# A nanobody against an FMN-binding protein

The target was an FMN-binding protein from a Gammaproteobacteria bacterium: MKRLFSNCVLWLALVSSACADTYQSPEDFLRETFAGTVPKPAVLWLTGAVREQTKAILGHEPSQLRVRYWQQGQRSAWILDEIGKEKPITTGIVIDANRIERIRVLAFRESRGWEVRHSFFTDQFKQRGLTEDQKLDGPIDGISGATLSVRALTNLARLALYFHRQIPATTHVTP

The starting nanobody, numbered sequentially along its chain, was: QVQLQESGGGLVQPGGSLRLSCAASGTVSSYSEMGWYRQAPGKERELVASILLGIPPKYAESVEGRFTISRDNVKNTLYLQMNSLKPEDTAMYYCRDFLRNSWGQGTQVTVSS

Every structure and outcome here came from computer prediction, and none from an assay.

## The edges of CDR2 and CDR3

We began with the binder edits P56D and N101G. P56 in CDR2 had only grazed target R66, while N101 in CDR3 had rested against target S63. In our computational screen, the pair was predicted to weaken binding sharply. No reliable pose emerged. Replacing a rigid proline and adding a flexible glycine may have loosened both loops.

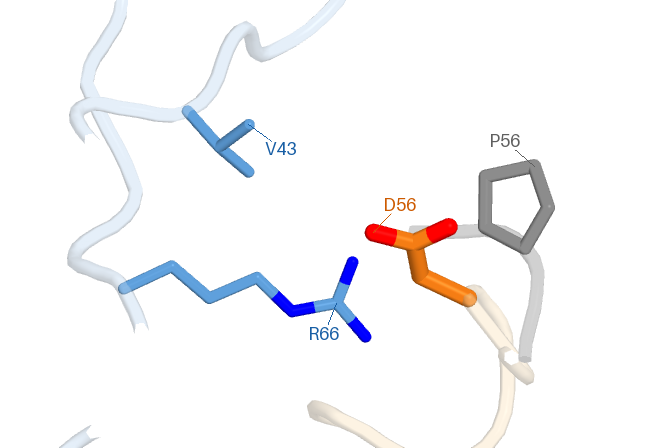
P56D laid onto the earlier pose near target V43 and R66, with the old side chain gray, the new one orange and target residues blue. In every panel, a dashed line is a polar contact in that particular model; the text follows the consensus of the predictions, so the two can differ.

Again from the starting design came L53P and K58I in CDR2. L53 had hydrogen-bonded through the backbone to target R68, and K58 had lain against target W45. Compared with the start, this binder showed a predicted gain in affinity, and both edits were carried forward. P53 kept the bond, and I58 packed on R66 as well as W45, although binder R100 lost its contacts with target I83 and E86. Trading a positive charge for a hydrophobic group beside an arginine plausibly helped, but neither edit was tested alone.

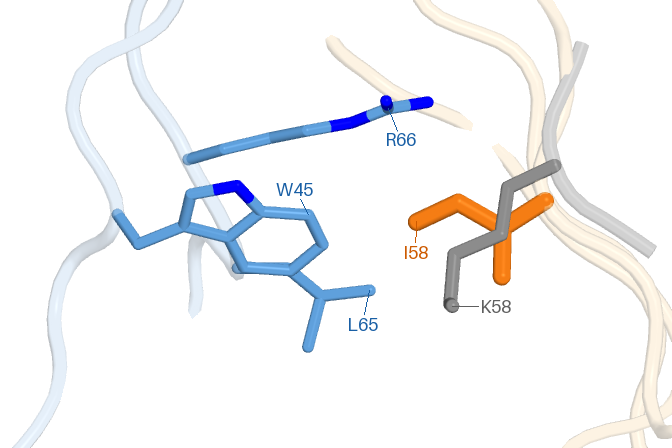
K58I with target W45, L65 and R66.

## Where CDR1 and CDR2 meet the target

Next were Y31P and G54S. Y31 in CDR1 had packed on target P26, and G54 in CDR2 had brushed target P41. In the model, the change hurt binding badly, leaving no trustworthy pose. Proline restricts a backbone and glycine permits unusual turns, so either edit could have distorted its loop.

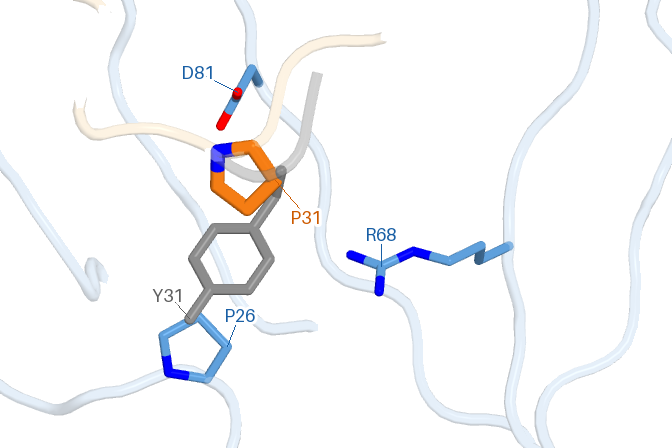
Y31P laid onto the earlier pose near target P26, R68 and D81.

Then we had T27E and S50I. Binder T27 had leaned on target R109, while S50 had scarcely reached target L65 and R66. The prediction was that the pair greatly weakened binding, and the complex could not be placed with confidence. Glutamate might have suited an arginine neighbor, but isoleucine may have been too bulky for position 50.

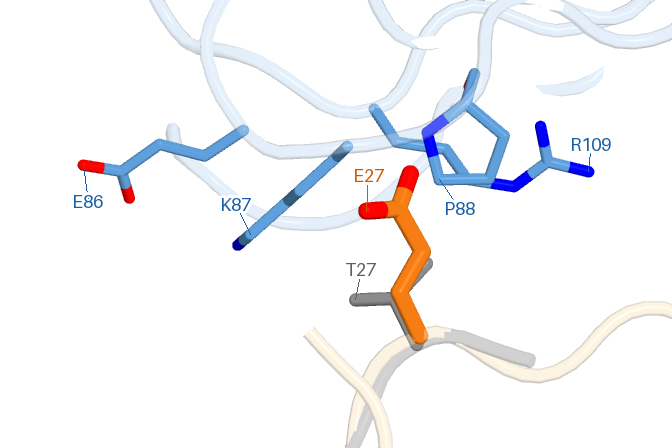
T27E laid onto the earlier pose near target E86, K87, P88 and R109.

Another variant combined S50G, at that same lightly touching serine, with I55G. Binder I55 had packed against target P41, V43 and R68. Our screen predicted much weaker binding, again without a dependable pose. Glycine left no side chain to cover that largely nonpolar patch, a likely cost, though the loss of S50 could also have mattered.

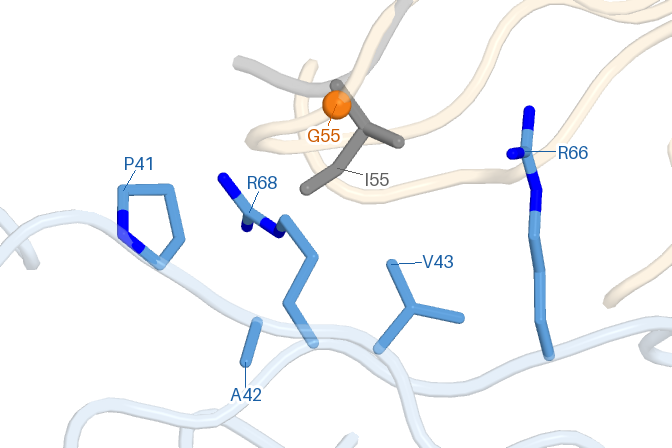
I55G laid onto the earlier pose near target P41, A42, V43, R66 and R68.

Within CDR1, T27Q and Y31L replaced the residues lying on target R109 and P26, respectively. Against the best design so far, predicted affinity was about the same, and neither edit was kept. Q27 settled on target K87, and L31 still covered P26. That proline apparently did not need an aromatic partner.

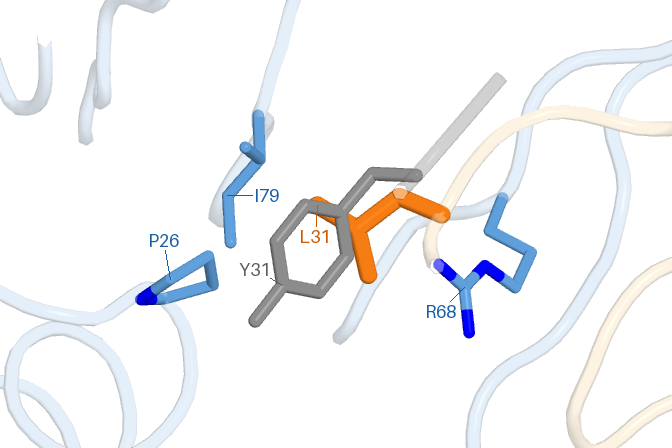
Y31L with target P26, R68 and I79.

## The surface around target D81 and P88

In CDR3, the edits were L99F and R100Y. L99 had rested on target D81, and R100 on target P88. This change was predicted to help binding, and the variant became the best design so far. F99 packed across target D81, I83 and P88 and gained a backbone hydrogen bond to S63, while Y100 stayed on P88. The larger ring at position 99 probably filled this surface better, although the credit belonged to the pair.

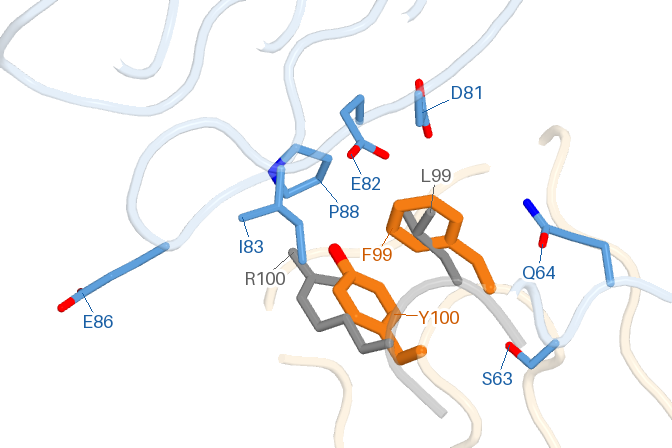
L99F and R100Y with target S63, Q64, D81, E82, I83, E86 and P88.

On that new background came I55L and Y100N. I55 had been covering target P41, A42, V43 and R68, and Y100 had sat on P88. By the model's estimate, the edits weakened binding a great deal. L55 no longer reached A42, and N100 made no lasting contact with the target. A small polar side chain was presumably a poor cover for proline, and leucine's different branching may have added to the loss.

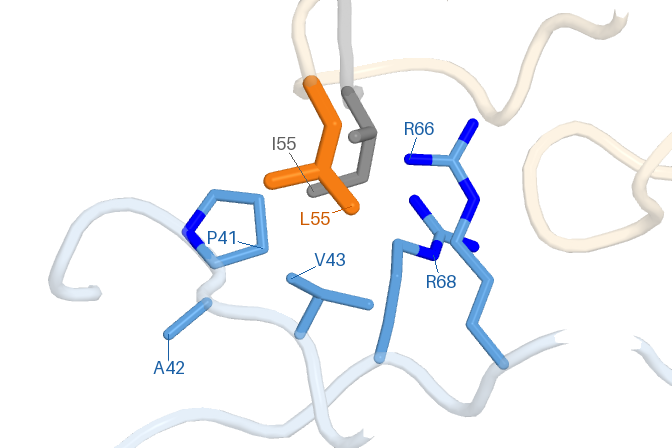
I55L with target P41, A42, V43, R66 and R68.

We turned to S29K and Y100M. S29 in CDR1 had hydrogen-bonded to target D81, with Y100 again starting on P88. The screen predicted a steep drop in binding. K29 only skimmed target D81 and R109, while M100 remained on P88. Binder Y31 gained a hydrogen bond to target T90, but T27 left P88 and F99 left I83. Despite its complementary charge, lysine seemed too long to replace serine's close bond.

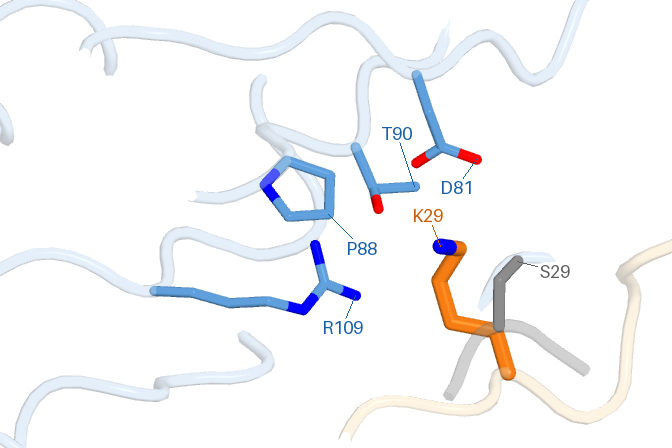
S29K with target D81, P88, T90 and R109.

S29A and I55F changed that same D81-bonded serine and the isoleucine on the target's P41 patch. Relative to the best design so far, this binder showed a large loss of predicted affinity. A29 hardly touched D81, whereas F55 kept the same neighbors as isoleucine. The missing hydroxyl was the visible difference, though a ring could have touched the same residues and still fitted less well.

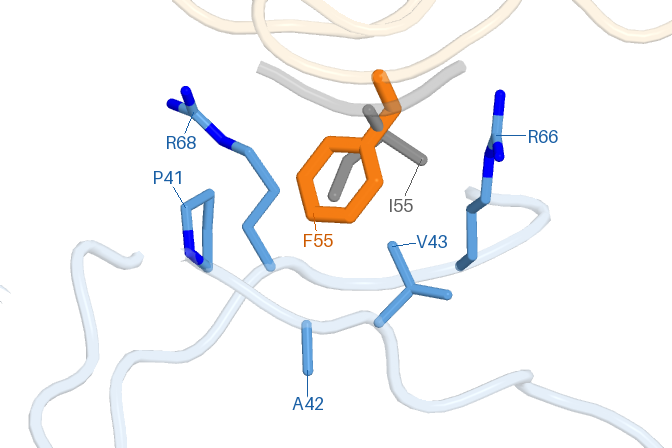
I55F with target P41, A42, V43, R66 and R68.

## The target's stretch from S63 to R68

The next variant paired S29L, again at the partner of target D81, with F98V. F98 in CDR3 had packed on target L65 and made a backbone hydrogen bond to S63. The change hurt computed binding severely. L29 had no stable contact, and V98 kept the backbone bond but packed on Q64 instead of L65.

Elsewhere, binder Y31 and S50 gained hydrogen bonds to target R68 and R66, while T27, F99 and N101 lost their packing on P88, I83 and S63, respectively. Every replacement of S29 had now accompanied a large predicted loss, suggesting that serine mattered, though each came with another edit.

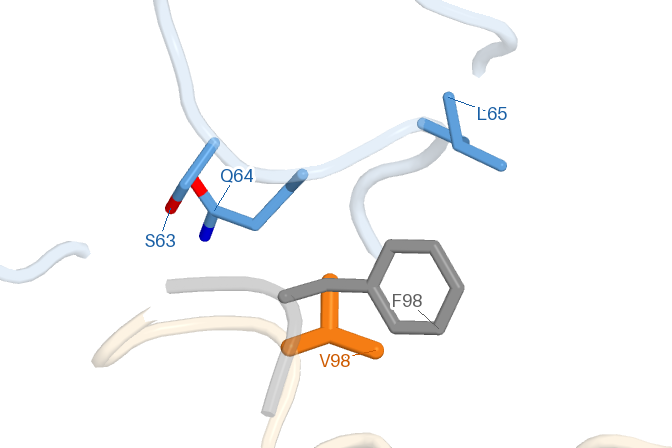
F98V with target S63, Q64 and L65.

In CDR2 we had S50I together with P53M. S50 had been at the fringe of target L65 and R66, and P53 had held the backbone bond to R68. The expectation from the model was far weaker binding, with no convincing pose. Since leucine and proline had both supported that bond, I suspected position 50, where each substitution had coincided with a lost pose. Methionine could not be cleared, however.

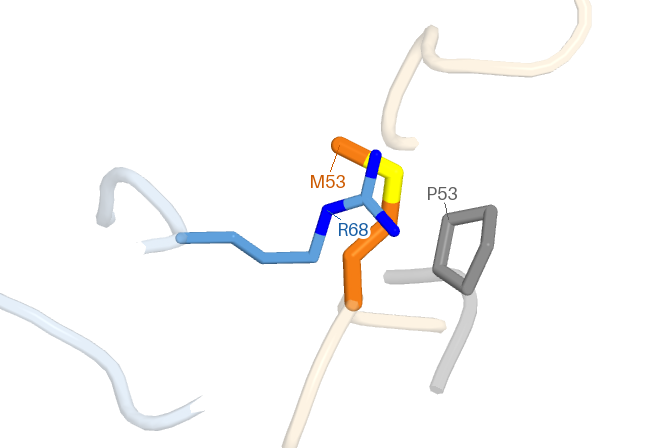
P53M laid onto the earlier pose near target R68.

Then came I58V and F98Y. I58 had spanned target W45 and R66, and F98 had engaged S63 and L65. Our screen predicted weaker binding, though the drop was not severe. V58 kept W45 but lost R66, while Y98 retained the backbone bond and packed on S63, Q64 and L65. The shorter reach of valine may have been the cost, or tyrosine's hydroxyl may have been awkward to accommodate.

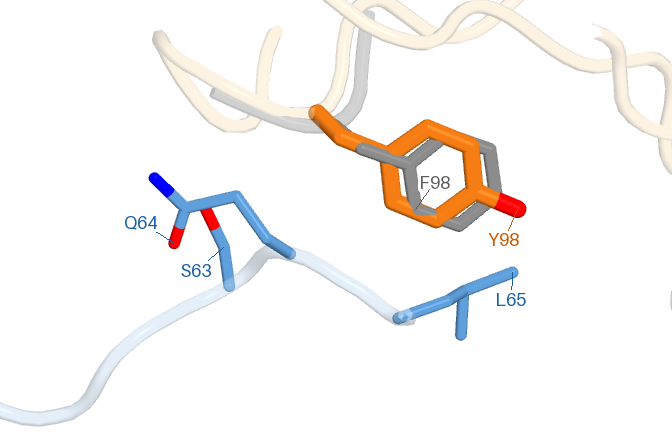
F98Y with target S63, Q64 and L65.

E33Y and L52E both lay beside target R66. E33 in CDR1 had formed a salt bridge with it and packed on it and L65, while L52 in CDR2 had lain against R66 and R68. This binder showed a major predicted loss of affinity compared with the best design so far, and its pose was unresolved. Moving the negative charge apparently could not make up for removing both the salt bridge and leucine's packing along the arginines.

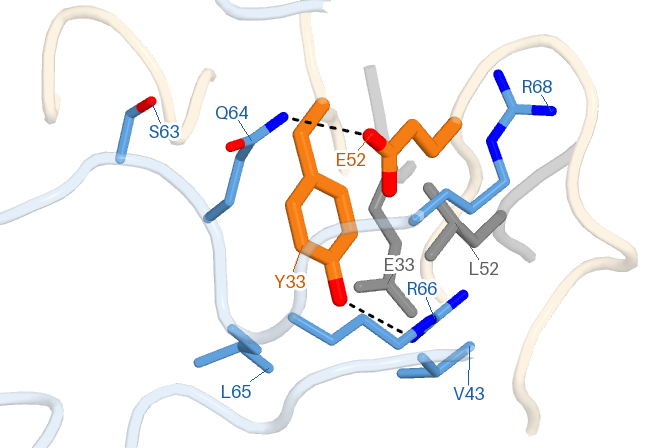
E33Y and L52E laid onto the earlier pose near target V43, S63, Q64, L65, R66 and R68.

## Around target P26 and R68

Y31L returned, this time with P53I. Y31 had packed on target P26 and R68 and hydrogen-bonded to target E27, while P53 had supplied the backbone bond to R68. The change was predicted to help binding, and both edits were kept. L31 touched only P26, and I53 preserved the bond, so the contacts did not explain the gain. The earlier neutral result with Y31L hinted at a role for P53I, but the partner edit and background had differed.

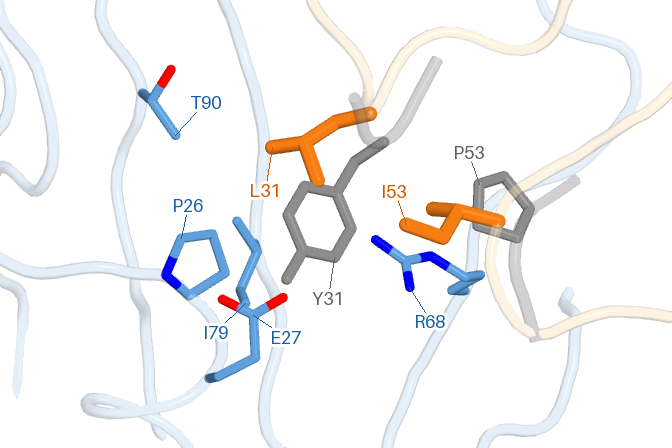
Y31L and P53I with target P26, E27, R68, I79 and T90.

## The whole interface

That variant was the best overall, carrying Y31L, L53I, K58I, L99F and R100Y relative to the start. It had a confidently modelled interface and was predicted to bind far better than the starting design.

Its sequence was: QVQLQESGGGLVQPGGSLRLSCAASGTVSSLSEMGWYRQAPGKERELVASILIGIPPIYAESVEGRFTISRDNVKNTLYLQMNSLKPEDTAMYYCRDFFYNSWGQGTQVTVSS

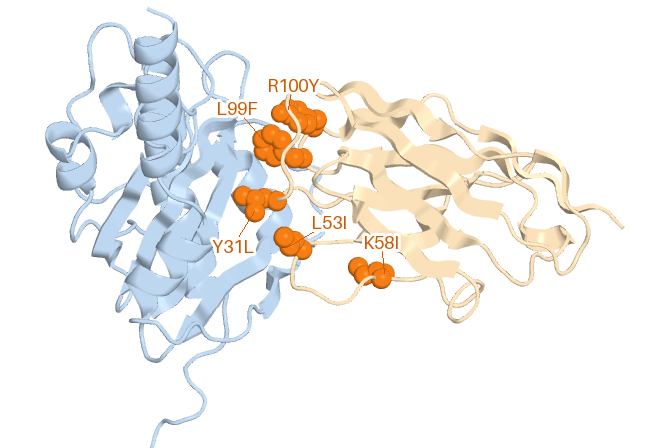
The whole final complex, with the target pale blue, the binder pale orange and side chains that differ from the start as orange spheres.

So what did this target want? The predictions favored an acidic E33 paired with target R66, surrounded by hydrophobic binder residues: L52 along R66 and R68, I55 on P41 and V43, and I58 on W45 and R66. Position 53 bonded to R68 through the backbone, with isoleucine in the best design, and leucine sufficed at position 31 against P26.

In CDR3, they favored phenylalanines at 98 and 99, both backbone-bonded to target S63, with F98 on L65 and F99 across D81, I83 and P88. N101 rested on S63, and CDR1's T27 on P88. S29 and Y100 also looked worth keeping, although neither was among the final design's main contacts.

The predictions argued against replacing the small serines at 29 and 50, reshaping I55, shrinking the side chains at 58 or 98, disturbing E33 and L52, or changing loop-shaping residues such as G54 and P56. Because every variant carried paired edits, each of these preferences remained an inference.